# Nanobody designs against an archaeal nucleotidyltransferase domain-containing protein

Target, a nucleotidyltransferase domain-containing protein from Archaea: MGEEERIDAILIWGSYAKREESARSDVDICIVAPGVDPYLLYKRTLKVGGLDGRLDIKIFELLPLYLKMEVIRDHEIIYARDRLRLYEYFYFFRKLWADQKRRQRL

Starting nanobody, numbered sequentially along the chain: QVQLQESGGGLVQAGGSLRLSCAASGITYPILAMAWYRQTPGKQRERIAIIFTLGRIIYVDSVKGRFTISRDDAKNTMYLQMNSLIPEDTAVYYCNLLGVDEYTILDFWGRGTQVTVSS

The predicted pose of the binder on its target:
């Protein structure tokens, strides 16, 4: 396994990242792993018994852009291999989002 | 390798209290969360409380207000303070730790400690 096949980050996002007290039962967790087959990674998470119940697991690379942006806006980092690289990766999607919004004006 | 050892179980009368401990050793992974599960014979394990590394805590409704999960990072130990116990709380209680390796999320389990609540 090369370095590119590693998990880059694991995040908490949504209401729990904002530290809002809520009646919501689920914690949204997002795995960022651009070098890993996202479908294979998702299958691996299904085998982890402690990820059942109120943990909602998302793979960042499988998310549509609008959900990627929600993760980027409001998250807490639980694990990151390299925070600078992570934020550079996020910045790429911020640029993509800005381009998409300009094209959708009409 | 990660090892989890539960302690503090036992027999207690309804209305009583117990404090469970889970001592973790051999931690070589970043930790995502630690949790308490319980299991009665013939049923699947139920997560009753989870504490994330950043301090977020979630309880199932049946234990809210009665149970308190906490961590002592200096001792690598998680606790479950169990108050106002009822016979329905009788179960084997398991410690769970979620870690992160380079490629996936891993889970680790203790052997469990019996809690018995008599009426």
């Amino acid at each position: 396994m090369g370095e590119e096949e590693r998990i880059d980050a694991i995040l908490i996002w949504g209401s729990y990242a904002k530290r809002e007290e809520s009646a919501r039962s689920d914690v949204d967790i997002c795995i960022v792993a651009p070098g890993v087959d996202p479908y294979l990674l998702y299958k691996r998470t299904l085998k982890v018994g402690g990820l059942d119940g109120r943990l909602d697991i998302k793979i960042f690379e499988l998310l549509p852009l609008y959900l990627k942006m929600e993760v980027i806006r409001d998250h807490e980092i639980i694990y990151a291999r390299d925070r600078l690289r992570l934020y550079e990766y996020f910045y790429f999607f911020r640029k993509l989002w800005a381009d998409q919004k300009r094209r959708q004006r009409l | 390798q990660v090892q989890l050892q539960e302690s503090g179980g036992g027999l207690v009368q309804a209305g009583g209290s117990l404090r469970l401990s889970c001592a973790a050793s051999g931690i070589t992974y970043p930790i995502l969360a630690m949790a308490w599960y319980r299991q009665t014979p013939g049923k699947q394990r139920e997560r009753i409380a989870i504490i994330f590394t950043l301090g977020r805590i979630i309880y199932v409704d049946s234990v809210k207000g009665r149970f308190t999960i906490s961590r002592d990072d200096a001792k690598n130990t998680m606790y479950l303070q169990m108050n106002s116990l009822i016979p329905e709380d009788t179960a084997v209680y398991y410690c769970n730790l979620l870690g992160v390796d380079e490629y996936t999320i891993l889970d680790f389990w203790g052997r469990g400690t019996q809690v018995t609540v008599s009426s």

All structures and binding outcomes described here were computed predictions, and none was measured.

## The CDR loops

The first design made the binder swaps F52R and R56F in CDR2. The starting nanobody had no reliable placement on the target, so neither old residue had known contacts. Predicted binding went down. The variant was also unplaced, leaving no contacts to explain the drop.

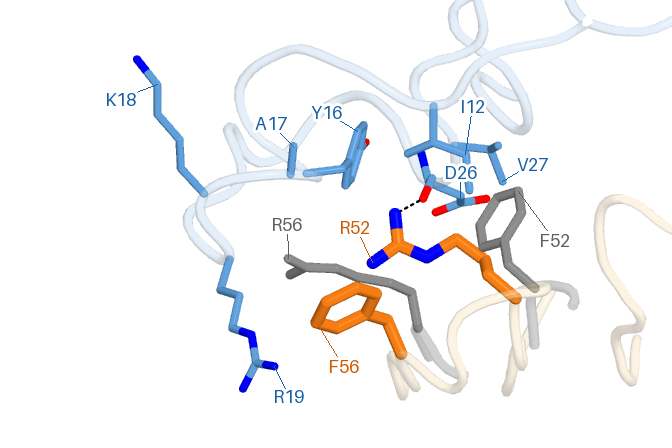
F52R and R56F near target I12, Y16, D26 and V27, with old side chains in gray, new ones in orange and target residues in blue. In every panel, a dashed line is a polar contact in that particular model; some don't hold up in repeat predictions, and the text doesn't count them.

The next design combined I31E in CDR1 with I105L, L106N and D107G in CDR3. These swaps weakened predicted affinity, and the binding mode stayed uncertain.

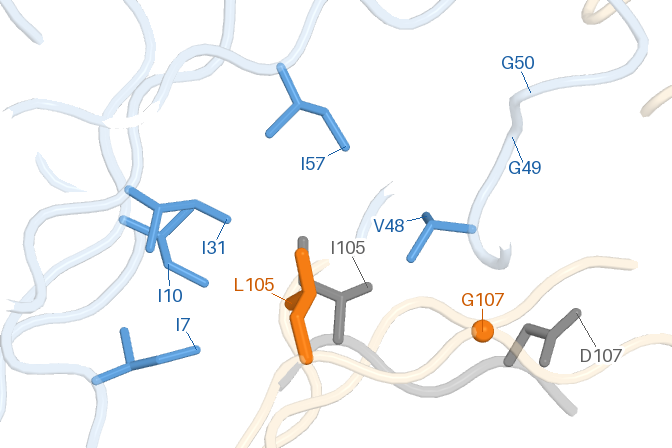
I105L and D107G near target I10, I31, V48 and G49.

L32A shortened a CDR1 side chain, while I58F put an aromatic ring in CDR2. The pair was expected to come out behind the running best, still the starting sequence. No dependable pose emerged.

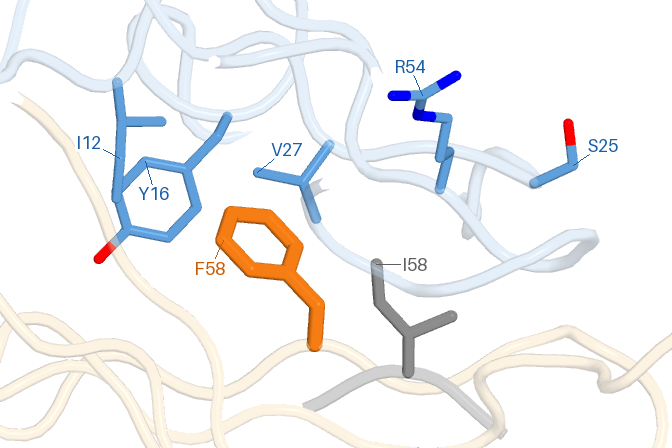
I58F near target I12, Y16 and V27.

Y59L in CDR2 was then joined with L98R, E102D and I105T in CDR3. The combination seemed to hurt modelled binding. With no trustworthy complex, the effect could not be traced to any one swap.

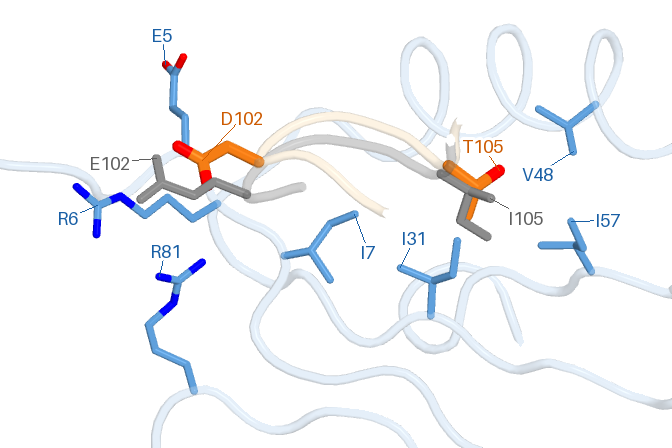
E102D and I105T near target R6, I7, I31 and R81.

P30F replaced a CDR1 proline, and I105M made a CDR3 side chain more flexible. Together they were predicted to destabilize binding, again without a settled pose.

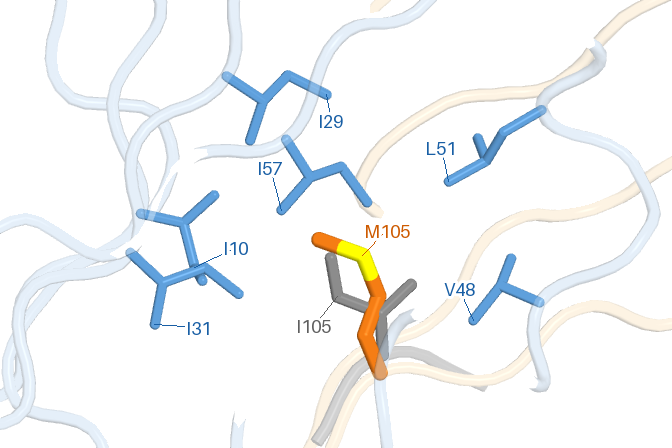
I105M near target I10, I31 and V48.

## CDR3 and CDR2

E102D was next made alone, shortening an acidic CDR3 side chain that had no assignable contacts. The complex was predicted to be more stable, and this design became the running best. A defined pose appeared, in which binder D102 lay against target R6, formed a salt bridge with R81 and made a backbone-to-backbone hydrogen bond with I7. The shorter side chain probably positioned its charge well while letting the backbones meet. Its earlier appearance in a losing design suggested that the accompanying swaps had masked the benefit.

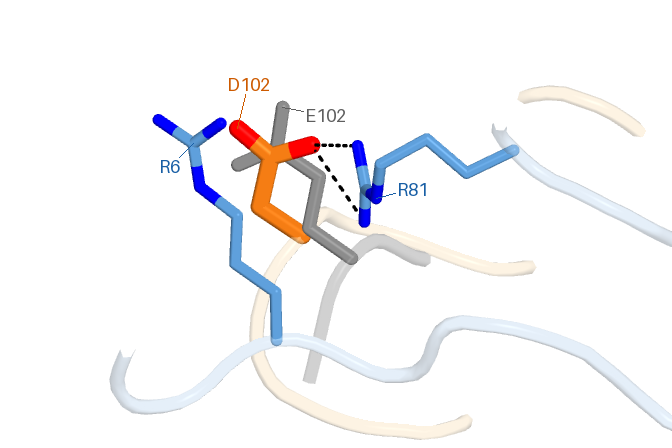
E102D with target R6 and R81.

I58R and D107G followed. Binder I58 had rested on target Y16 and V27, while D107 had touched V48 and hydrogen-bonded to the backbone of G49 and G50. Computed binding fell, and the pose became uncertain. A charge against the V27 surface or the loss of the loop hydrogen bonds could have been responsible.

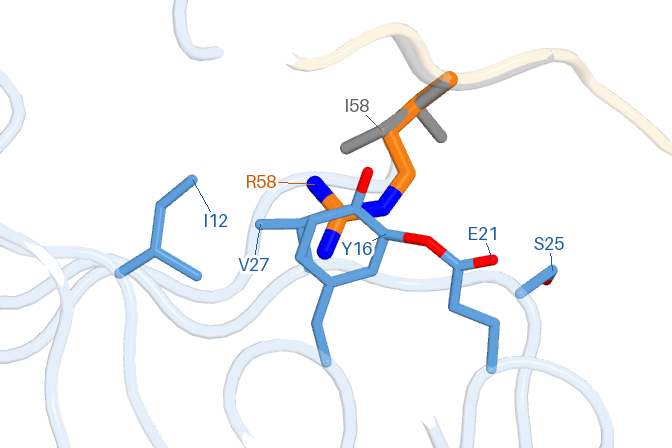
I58R, laid onto the earlier design's pose, near target Y16 and V27.

The next design paired D107G with D102E, altering the binder residues that met the target's G49 loop and its R6, I7 and R81. Predicted affinity weakened, and the nanobody could no longer be placed reliably. This agreed with a preference for aspartate at 102, although the glycine may have contributed.

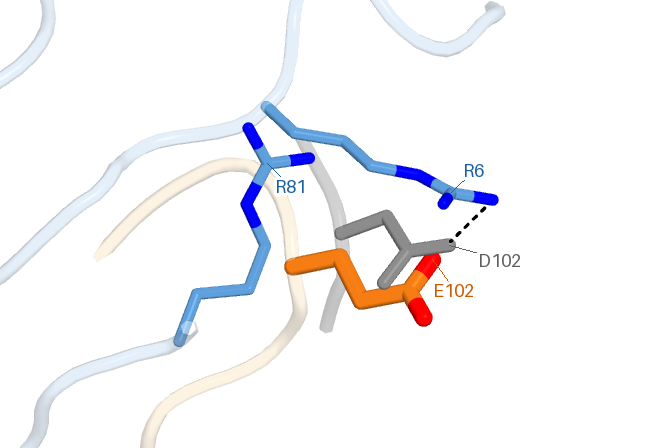
D102E with target R6 and R81.

L54I, I58V, V100P and D107E were introduced together. Binder L54 had contacted target I78, I58 had met Y16 and V27, V100 had rested on Y79, and D107 had engaged V48 through G50. This design was predicted to finish far ahead of the running best, and all four swaps were carried forward.

Binder I54 now met target I12 and E76, V58 kept V27, and P100 stayed on Y79. E107 retained the V48 contact and the hydrogen bond to G49. Elsewhere, binder F52 reached target V27, framework R47 hydrogen-bonded to the backbone of target R54, and L98 moved from G50 to V48. Binder I105 lost target L51, and W109 lost G49. Proline may have stiffened CDR3 while the β-branched CDR2 residues fitted the hydrophobic surface better, but no swap was isolated.

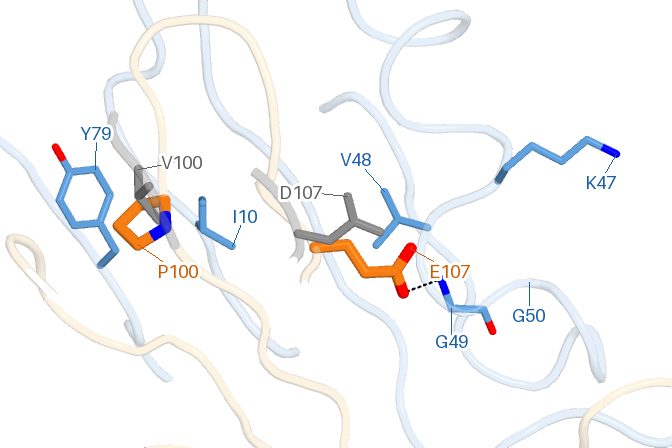
D107E and V100P near target V48, G49 and Y79.

## The CDR3 tip and neighbouring loops

T53K was combined with D102G, Y103S and I105V. Binder T53 had grazed target I78, and D102 had held R6, I7 and R81. Y103 had lain on E5 and R6 with a backbone hydrogen bond to R44, and I105 had packed against I10, I31 and V48. The set appeared to hurt predicted binding badly.

K53 found no stable partner, and G102 kept only the backbone bond to I7. S103 hydrogen-bonded to R44 and touched V36 but gave up E5 and R6. V105 only brushed the hydrophobic patch, and binder T104 lost target R44. The smaller CDR3 side chains probably sacrificed too much packing along with the salt bridge.

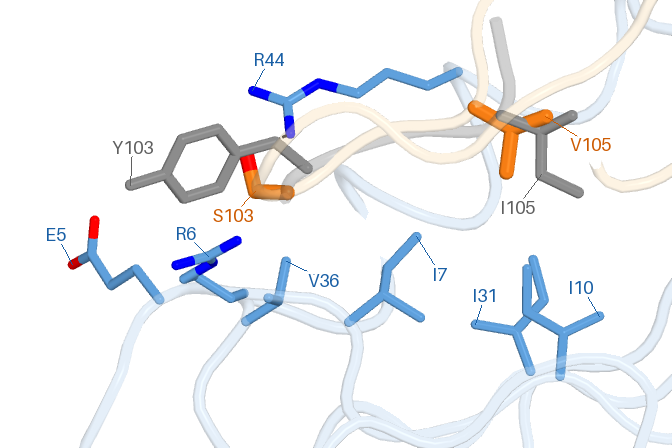
Y103S and I105V near target E5, R6, I10, I31 and R44.

L32S, I50V, F52L and Y103T came next. Binder L32 had covered target I10, I78 and Y79, and I50 had skimmed L55. F52 had spanned I12, V27, I29 and I78, while Y103 had met E5, R6 and R44. The prediction was strongly destabilizing, with no credible pose. Every swap shrank a side chain, which plausibly left the hydrophobic face poorly filled.

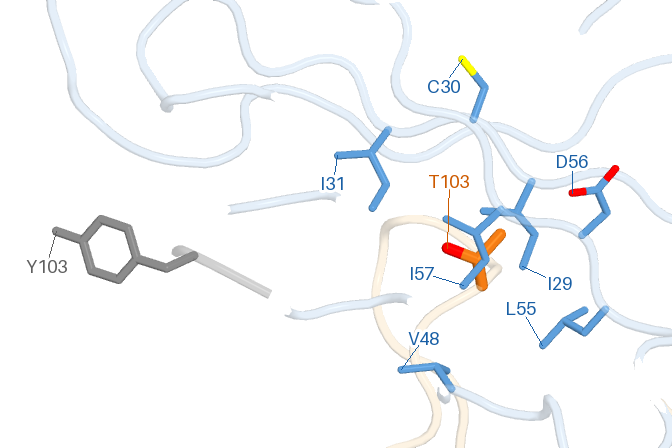
Y103T, laid onto the earlier design's pose, near target I29, I31 and V48.

R56Y and T104Y placed tyrosines where binder R56 had touched target I12 and T104 had touched R44. The modelled complex was much less stable and lacked a clear binding mode. Crowding by the rings or loss of the arginine's charge were possible causes.

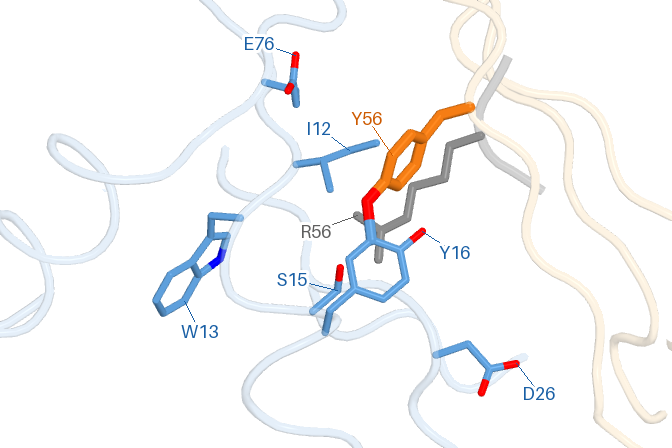
R56Y near target I12, Y16 and E76.

D101L and T104N altered a light contact with target I7 and the packing on R44, respectively. Predicted binding dropped sharply, and no reliable pose remained. The modest contacts at stake did not explain so large a loss.

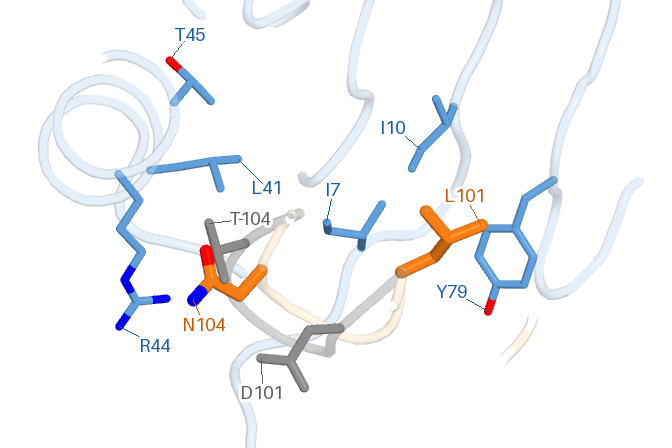
T104N and D101L near target I7, L41 and R44.

## The interface margins and centre

Y59N in CDR2 and G99A in CDR3 changed binder residues with no persistent target contact. The pair improved predicted affinity and was kept in the running best. Neither new residue held a steady contact, but binder T53 now packed against target I78. The benefit was presumably indirect, perhaps through alanine restricting CDR3, though the two swaps were not separated.

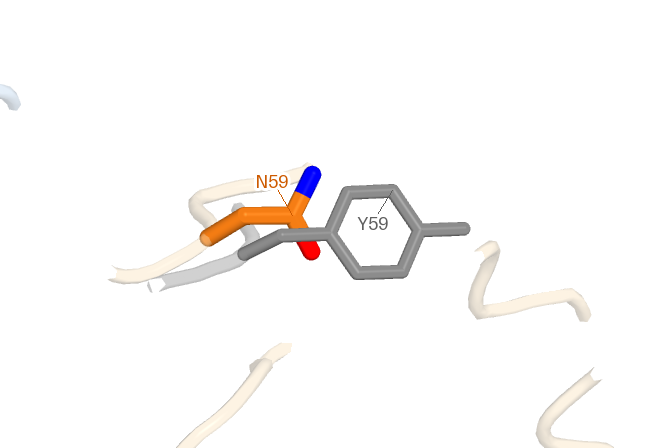
Y59N, with no target residue close enough to be drawn.

P100L, D102L, Y103M and I105V then remodelled CDR3. The old residues had engaged target Y79 (P100), R6, I7 and R81 (D102), E5, R6 and R44 (Y103), and I10, I31 and V48 (I105). The design was expected to fall far behind the running best, and its placement was unresolved. Hydrophobicity alone apparently could not replace the loop's particular shape and charge.

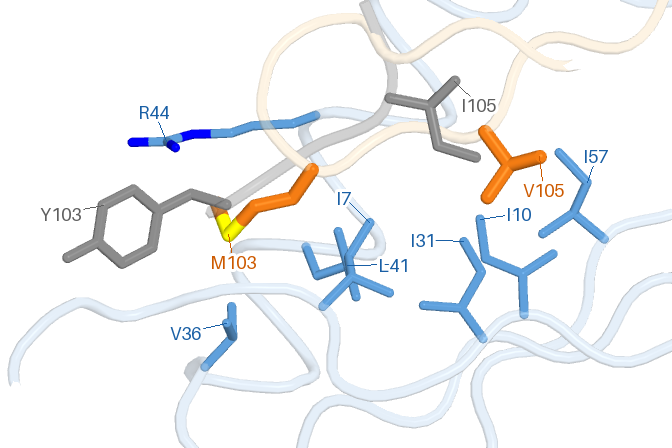
Y103M and I105V near target I10, I31, V36 and R44.

L32F enlarged the CDR1 residue that sat on target I10, I78 and Y79. The swap seemed to hurt computed binding. F32 kept I10 and I78 but lost Y79, and binder P100 gained I10. Binder Y37 lost its hydrogen bond to target G49, T53 lost I78, and Y103 lost R6. The ring was probably too bulky and shifted its neighbours.

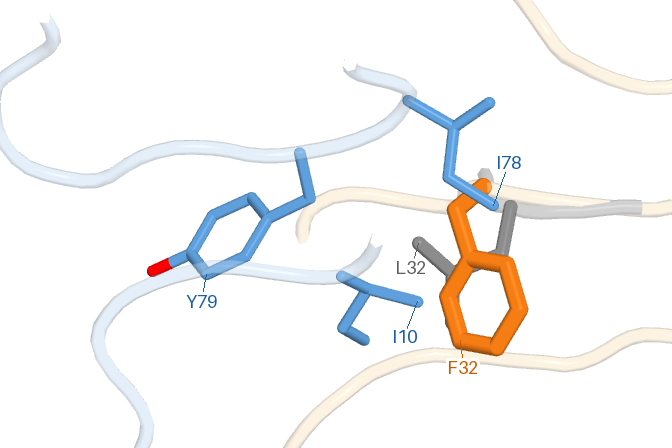
L32F with target I10, I78 and Y79.

D102Y replaced the binder aspartate that engaged target R6, I7 and R81. It was predicted to destabilize binding. Y102 preserved the R6 packing and I7 backbone bond, but the salt bridge disappeared. Binder Y103 gained packing on target R44, whereas T53 and I54 lost I78, and I54 also lost I12. Since glutamate had also fared worse than aspartate here, both charge and length appeared to matter.

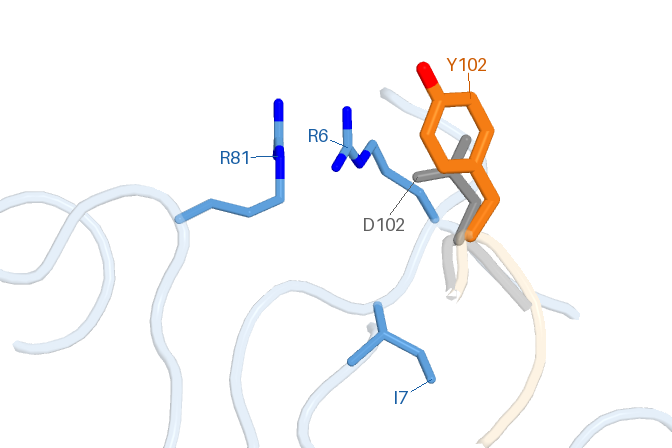
D102Y with target R6, I7 and R81.

## The complete interface

The best design carried L54I, I58V, Y59N, G99A, V100P, E102D and D107E. It was predicted to bind far better than the start, with moderate confidence in its interface.

Final sequence: QVQLQESGGGLVQAGGSLRLSCAASGITYPILAMAWYRQTPGKQRERIAIIFTIGRIVNVDSVKGRFTISRDDAKNTMYLQMNSLIPEDTAVYYCNLLAPDDYTILEFWGRGTQVTVSS

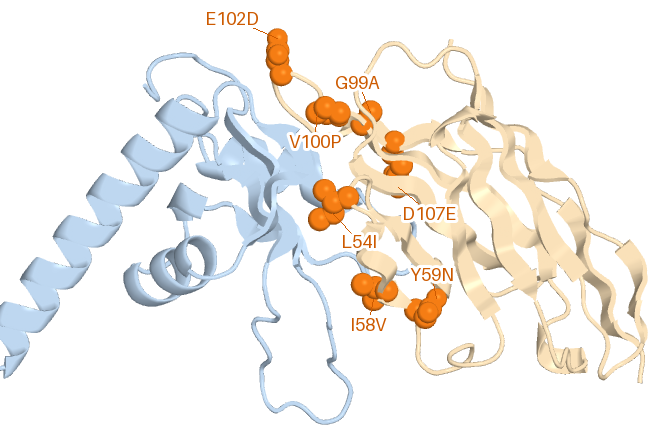
The final complex, with the target in pale blue, the binder in pale orange and side chains differing from the start as orange spheres.

The predictions favored hydrophobic side chains of fitting size over the target's strands. Binder L32 covered target I10, I78 and Y79, with P100 also on Y79. F52, T53, I54 and V58 shared the surface of I12, V27 and I78, and I105 met I10, I31 and V48.

Around this core, they favored a short acidic residue at binder 102, pairing with target R81 beside the backbone bond to I7. Binder Y103 and T104 lay along target E5, R6 and R44, and R56 formed a salt bridge with E76. L98 and E107 met target V48. Binder Y37 and E107 hydrogen-bonded to the backbone of target G49, and R47 to that of R54. Binder E46 remained near the like-charged target D52, an untested possible liability.

Single swaps argued against phenylalanine at 32 and against glutamate or tyrosine at 102. Combined swaps suggested, less firmly, avoiding smaller residues at 52, 103 and 105, glycine at 107 and replacement of T104.